Side-chain changes in an antibody against a Bacillota UPF0102 protein

The starting design is an antibody Fv modelled against the helices and a strand-and-loop segment of its target, the UPF0102 protein SAMN02745823_00132 from Bacillota. All structures and binding outcomes here come from computation, and none has been measured.

Target: MNTKIQGRWGEALALDYLRRKKYEAVGMGYRTRYGEIDLIVKNREFIVFAEVKLRKSDKFAQAREFVDRSKQERLRKTAALWLCEHETALQPRFDVIEIYAPYGTETRLPTINHIENAF

Starting design: VH: EVQLVESGGGLVQPGRSLRLSCTASGFTDDENLPSWVRQAPGKGLEWVAEIYDEDGEYHTEYAESVKGRFTISRDDSKSIVYLQMNSLRTEDTALYYCTRYGSGSDSDDDDSPIDMEVWGKGTTVTVSS VL: DIQMTQSPSSVSASVGDRVTITCRASQSIKKVINWYQQKPGKAPKLLIYANSNLESGVPSRFSGSGSGTDFTLTISSLQPEDFASYFCQQIYEYPDTFGGGTKVEME

Folding the sequences together gives this model.
Amino acid sequence: MNTKIQGRWGEALALDYLRRKKYEAVGMGYRTRYGEIDLIVKNREFIVFAEVKLRKSDKFAQAREFVDRSKQERLRKTAALWLCEHETALQPRFDVIEIYAPYGTETRLPTINHIENAF
Amino acid sequence: EVQLVESGGGLVQPGRSLRLSCTASGFTDDENLPSWVRQAPGKGLEWVAEIYDEDGEYHTEYAESVKGRFTISRDDSKSIVYLQMNSLRTEDTALYYCTRYGSGSDSDDDDSPIDMEVWGKGTTVTVSS
Amino acid sequence: DIQMTQSPSSVSASVGDRVTITCRASQSIKKVINWYQQKPGKAPKLLIYANSNLESGVPSRFSGSGSGTDFTLTISSLQPEDFASYFCQQIYEYPDTFGGGTKVEME
Repeated sequence: MNTKIQGRWGEALALDYLRRKKYEAVGMGYRTRYGEIDLIVKNREFIVFAEVKLRKSDKFAQAREFVDRSKQERLRKTAALWLCEHETALQPRFDVIEIYAPYGTETRLPTINHIENAF
Repeated sequence: EVQLVESGGGLVQPGRSLRLSCTASGFTDDENLPSWVRQAPGKGLEWVAEIYDEDGEYHTEYAESVKGRFTISRDDSKSIVYLQMNSLRTEDTALYYCTRYGSGSDSDDDDSPIDMEVWGKGTTVTVSS
Repeated sequence: DIQMTQSPSSVSASVGDRVTITCRASQSIKKVINWYQQKPGKAPKLLIYANSNLESGVPSRFSGSGSGTDFTLTISSLQPEDFASYFCQQIYEYPDTFGGGTKVEME
């Protein structure tokens, strides 16, 4: 299975989920020399930088760690550059969207765990 | 300990070619946006080239002064980034650094990964008749 | 290409002095500017990213500010280890470009 196709599939699922929660899409795959932000969405209060984690792991998936400190720093730097390019009065927030998809793109009912203000 | 080590510099005549290598070690992350930056003797810094992954494909960007003559490429299996320099000119004379952002440890304790922009020590290219 | 004009080219200062270095971009780069320190014989070291954010381990006496075309690096109270050259860099659009540098040297 092509890892990039699975990544795009997971990002599309996360975006659809966020749109159903009344978030508006602002950007996808924003890349800088420090890293990449999977999704950027907003509502009336927040500009949200979301990391999408696609999980196919066994029954111990819930023991997985949050985004580690190193990844958090790269995301903060990348978001800082985005905020330099795009003026907004919205409050920045970092979210994690976990998608449990044991069969990858063939998963019929993927489970989504949205962790708001994850770090 | 994270490191970038450049090699392949030397003295060459105008019009000739050189290939620089940048070998990475000690990084624990898979996010990688390597760049080449050069510094002519007694001068400032000049960004030269960058390679990045977008949607599973590598893309490259170049300074206008080297476009068409230099090619950046990478071999992820060896953790090496290359700069192929063709049709060299005297104004290409410089100390060439490779740089990237990444995670690793530079401490004996190694308790926490450190994210940092890492630079090598550079390799000297001298283009002269 | 975006040209970065850095000034002054050098400044003589004493420990404890406030030092101000400026960069002007030939067109708006919004706030997408980095600042580097380089000591003789060493590679550059990132000080400030995205205009005003200190890189990890950089002392709070360093600060950055600006928007659009005019940007400033300030060292509020110069320390002995701060005698070095400083460079701005725009990363707003390719090709990335650096300012010409400012050498901060002991008076």

Binder residues carry H: or L: for the heavy or light chain, target residues have no prefix, and numbering is sequential along each chain. Initially, the heavy-chain loops meet R31, R33, Y34 and the stretch from S70 to K77. The light chain covers A80, L81, C84 and E85 and also reaches R33, Y34 and K77. Each variant is compared with the parent sequence, the best design so far.

What does H:E31Y do in CDR-H1? Predicted affinity rises, and this variant becomes the parent sequence. The glutamate's salt bridges to K71 and R74 give way to a tyrosine that lies against R31, Y34 and G35 and hydrogen-bonds to the backbone of T32 and G35. A ring with a polar tip apparently suits this segment well enough to outweigh the lost charge pairs.

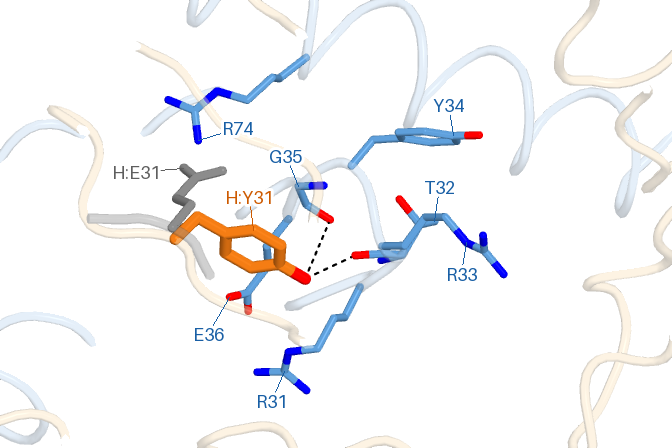
H:E31Y beside R31 through E36 and R74, with the old side chain gray, the new one orange and target residues blue. The close-ups each come from a single predicted structure, whose polar contacts are dashed; the description keeps to bonds found in a majority of the models.

How do H:Y52S and L:V32E fare together? The variant scores far below the parent sequence. The tyrosine originally rests on R31 and the valine on C84 and E85, but the new complex cannot be placed reliably. Repulsion between the added glutamate and E85 is only a conjecture.

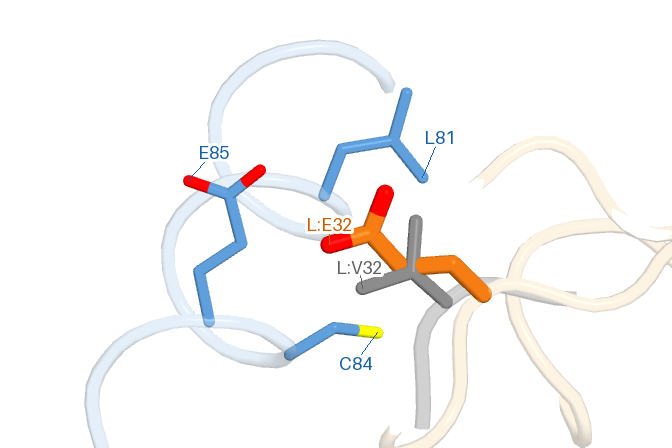
L:V32E near L81, C84 and E85.

What follows from adding two tryptophans, H:E117W and L:A50W? Predicted affinity falls sharply. In the parent sequence, the glutamate grazes R33 and Y34, while the alanine sits against A80 and L81. Crowding is plausible, though there is no dependable structure to show it.

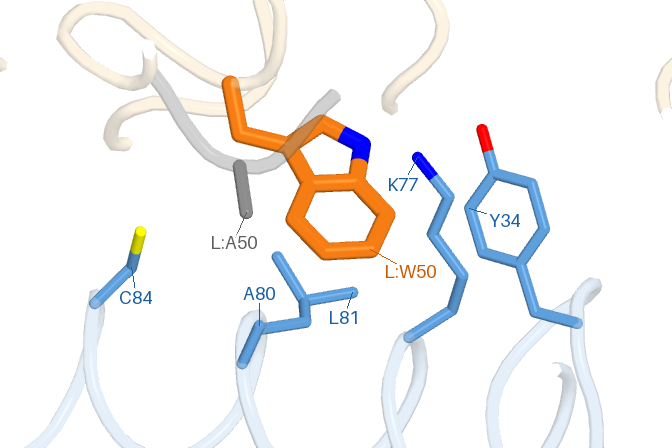
L:A50W with Y34, K77, A80, L81 and C84.

Does H:G56E in CDR-H2 matter? Predicted affinity is about the same, so glycine stays. A faint contact with K4 is replaced by packing and a salt bridge with R31. Meanwhile H:L33 and H:Y52 lose their hold on R31, which may cancel the gain.

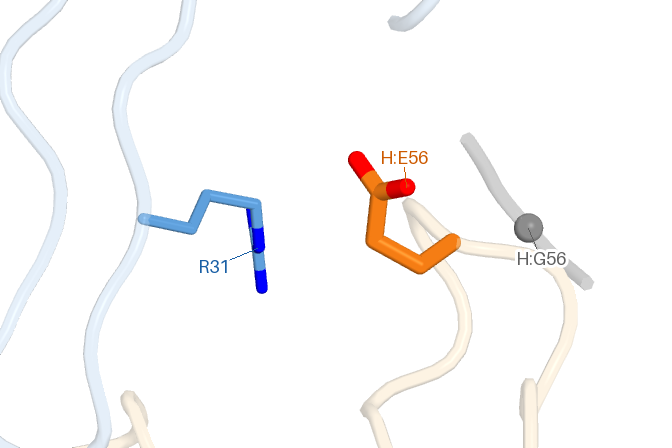
H:G56E near R31, with the old binder laid onto the new pose.

What happens with H:L33K plus L:I91Y? The pair is predicted to destabilize the complex. Lysine meets T32 and R33 in place of leucine's contact with R31, and tyrosine adds R33 and Y34 to isoleucine's contact with L81. Positive charge beside R33 may be costly, as may the loss of the H:Y31 hydrogen bond to G35, but neither change is isolated.

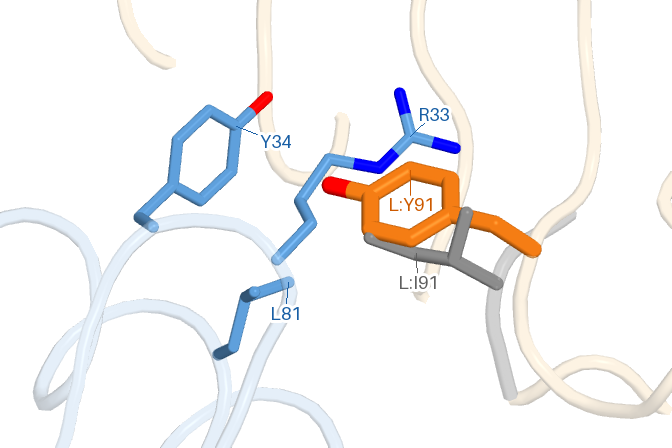
L:I91Y among R33, Y34 and L81.

And H:Y52K alone? This variant is expected to be a weaker binder. Tyrosine leans on R31, whereas lysine finds no lasting partner, and H:Y31 and H:L33 also slip off R31. A likely reading is that a positive side chain is unwelcome near this arginine.

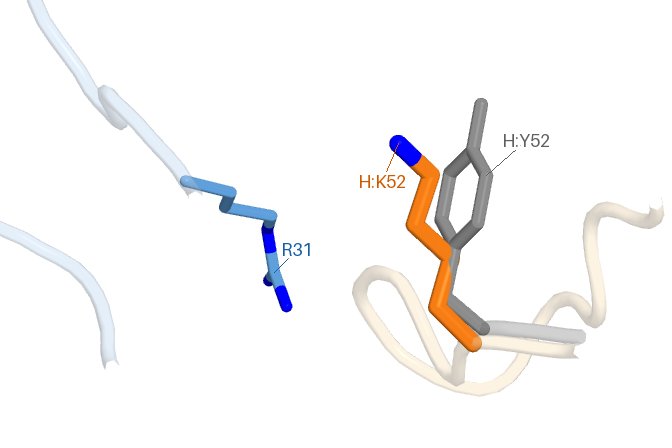
H:Y52K beside R31.

Where does H:L33W with H:S103T land? It scores above the parent sequence, and both changes carry forward. Tryptophan spans R31, T32 and R33, where leucine reaches only R31, and threonine keeps serine's hydrogen bond to S70 while adding one to R74. Broad aromatic faces generally pair well with arginine, though either change could supply the gain, which comes despite H:Y52 leaving R31.

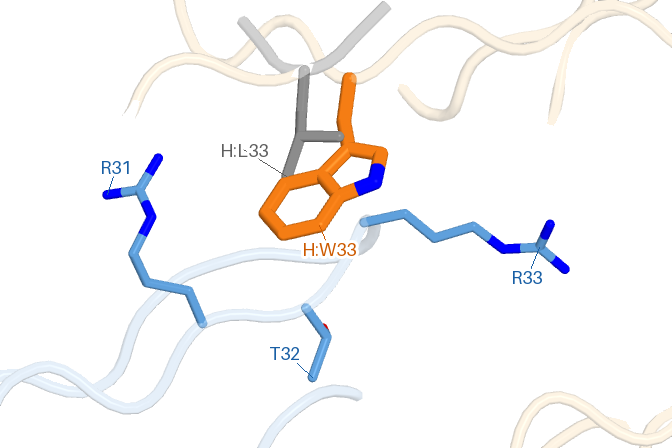
H:L33W alongside R31, T32 and R33.

What is the effect of H:Y31S? Predicted affinity falls. The tyrosine now covers R31 and R33 through E36, with hydrogen bonds to the T32 and G35 backbone, while serine merely brushes R74. A hydroxyl seems insufficient without the ring's reach and surface.

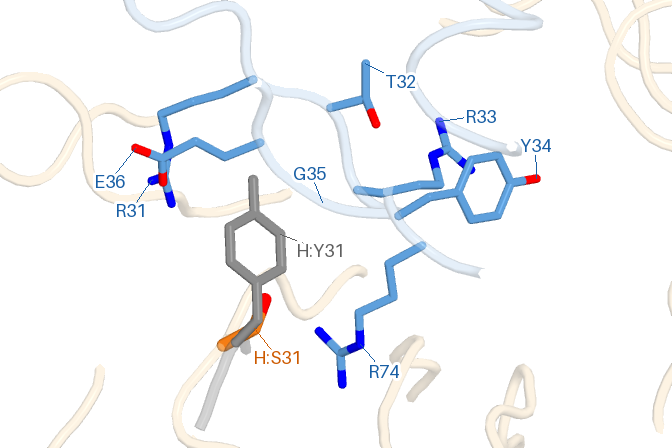
H:Y31S with R31 through E36 and R74.

How does removing a charge through H:E54N play out? The variant scores about level with the parent sequence and is not kept. Glutamate lies against R31 and asparagine hardly reaches it, suggesting that this contact contributes little.

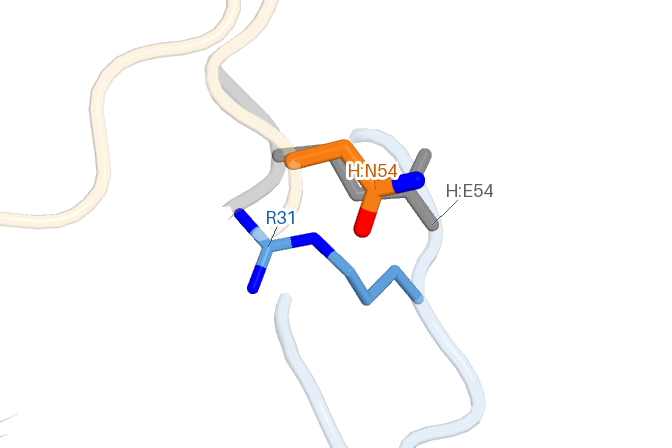
H:E54N near R31.

What about the framework change L:Y49F? Predicted affinity is essentially unchanged, and tyrosine stays. Phenylalanine preserves the contacts with Y34 and K77 and adds L81, so the hydroxyl appears dispensable.

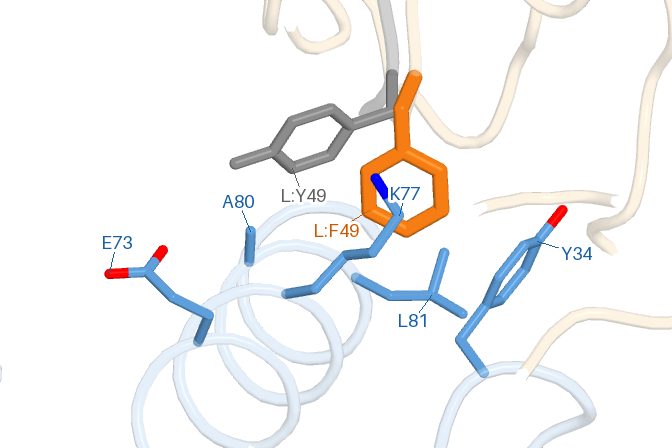
L:Y49F with Y34, K77 and L81.

What comes of combining H:D53S and H:D115I? Expected binding stays much the same, and neither is adopted. Serine loses the backbone hydrogen bond that H:D53 makes with R31. Isoleucine gives up a hydrogen bond to S70 but still rests against S70 and E73, so neither bond looks essential.

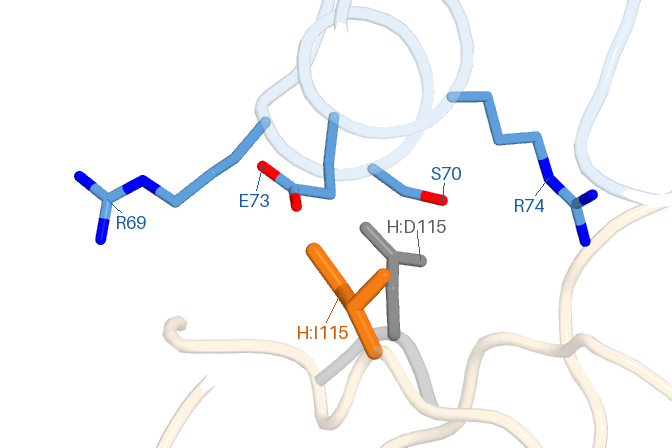
H:D115I near R69, S70, E73 and R74.

How does the design respond to L:A50F and L:I91M? It is expected to be a weaker binder. Phenylalanine extends alanine's contacts with A80 and L81 to Y34, K77 and C84, while methionine trades isoleucine's L81 contact for Y34. The wider footprint does not explain the decline. Both variants with a large ring at L:50 lose ground, hinting at limited room, but each carries a second change.

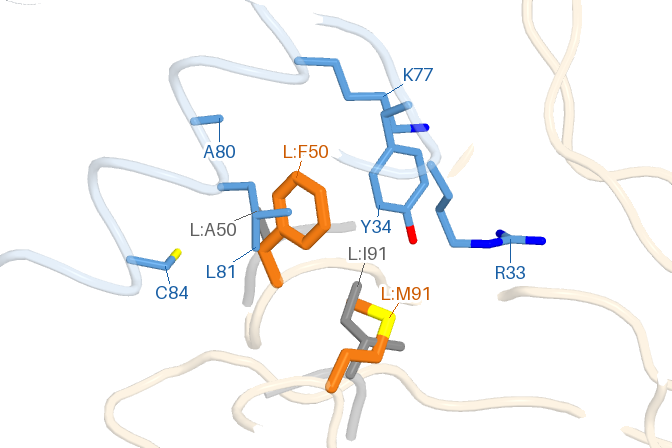
L:A50F and L:I91M with Y34, K77, A80, L81 and C84.

What do H:D115L and L:K31F do together? They are predicted to destabilize the complex. Leucine loses aspartate's hold on S70 and lies along E73, R74 and K77, while H:Y101 leaves R74. Phenylalanine keeps lysine's contact with C84 and adds E87. Removing a positive charge near acidic E85 and E87 may hurt, although the shift in CDR-H3 could equally be responsible.

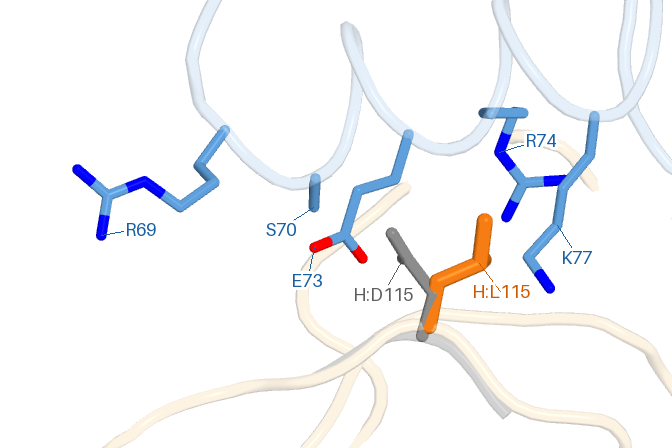
H:D115L beside S70, E73, R74 and K77.

Does lengthening an acid, H:D53E, make a difference? Predicted affinity holds about steady, and aspartate remains. Its backbone hydrogen bond with R31 dwindles to a glancing contact in the variant, again suggesting a tolerant position.

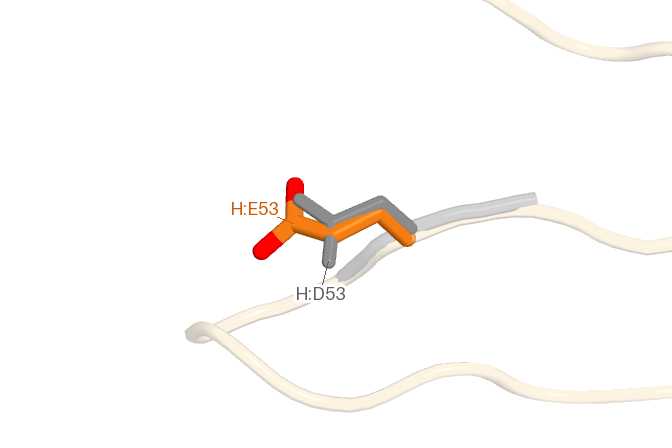
H:D53E, with no target residue close enough to be drawn.

How does H:G56S with H:Y101H compare? It is expected to be a stronger binder and becomes the parent sequence. Serine replaces glycine's marginal K4 contact with a hydrogen bond to R31, and H:D53 gains a salt bridge to that arginine. Histidine keeps tyrosine's contacts with Y34 and K77 but leaves R74, against which H:D115 now settles. Better polar pairing at R31 or the repacked CDR-H3 could account for the gain.

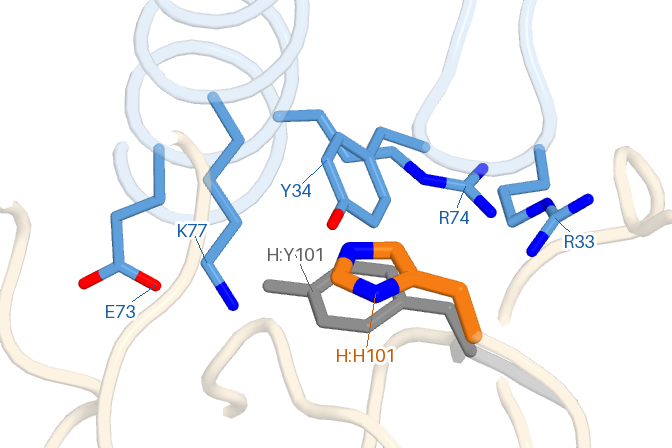
H:Y101H with Y34, R74 and K77.

What results from H:S56Q and H:G102E? The variant scores below the parent sequence. Glutamine touches R31 without serine's hydrogen bond, and the H:D53 salt bridge disappears. Glutamate finds no stable partner where glycine skims R74, and H:D115 loses its backbone hydrogen bond with E73. Lost polar contacts or a loop disturbed by replacing glycine may be the cause.

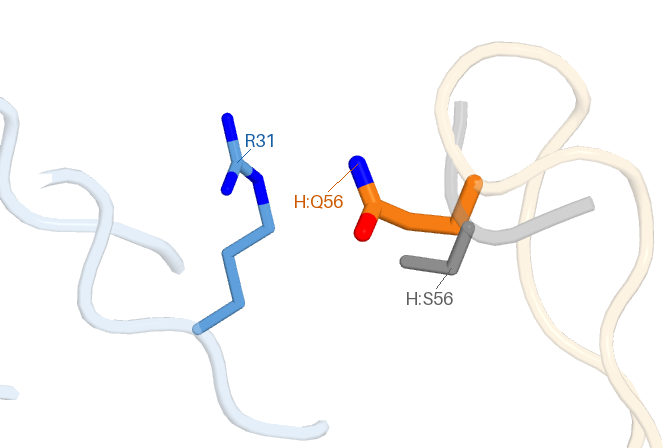
H:S56Q next to R31.

The best design overall carries H:E31Y, H:L33W, H:G56S, H:Y101H and H:S103T, with the light chain unchanged. It scores far above the starting design, and its interface is modelled with confidence.

Final design: VH: EVQLVESGGGLVQPGRSLRLSCTASGFTDDYNWPSWVRQAPGKGLEWVAEIYDEDSEYHTEYAESVKGRFTISRDDSKSIVYLQMNSLRTEDTALYYCTRHGTGSDSDDDDSPIDMEVWGKGTTVTVSS VL: DIQMTQSPSSVSASVGDRVTITCRASQSIKKVINWYQQKPGKAPKLLIYANSNLESGVPSRFSGSGSGTDFTLTISSLQPEDFASYFCQQIYEYPDTFGGGTKVEME

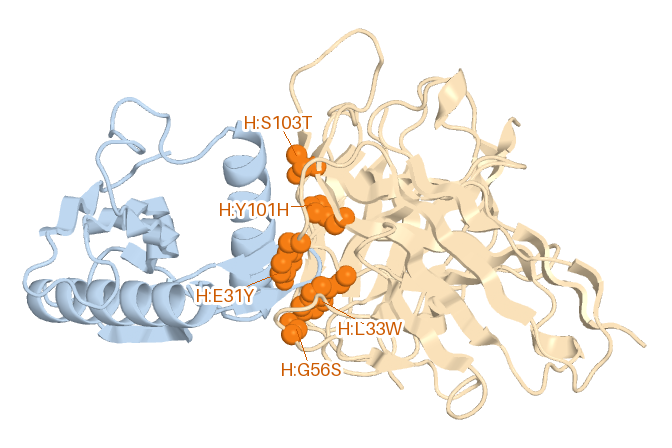
The whole final complex, with the target pale blue, the binder pale orange and side chains that differ from the start as orange spheres.

Against this target, the predictions favor aromatic cover over R31 through E36. The clearest case is tyrosine at H:31, which both packs and hydrogen-bonds to the target backbone. Tryptophan at H:33, serine at H:56, histidine at H:101 and threonine at H:103 are also favored, though only as members of pairs. Acidic side chains meet the target's positive charges in the final model: H:D53 at R31, H:E50 and L:D96 at R33, H:D29 and H:D115 at R74, and L:E55 at K77. Not all look necessary, since H:53 and H:115 tolerate some neutral replacements.

On the light chain, the predictions favor keeping compact hydrophobic residues at L:32, L:50 and L:91 against the helix from A80 to E85, with either tyrosine or phenylalanine at L:49. They argue against shrinking H:31 to serine or placing lysine near R31 and R33. With less certainty, because the changes come in pairs, they also disfavor large rings at L:50, an acid at L:32 and replacing the glycine at H:102 with glutamate.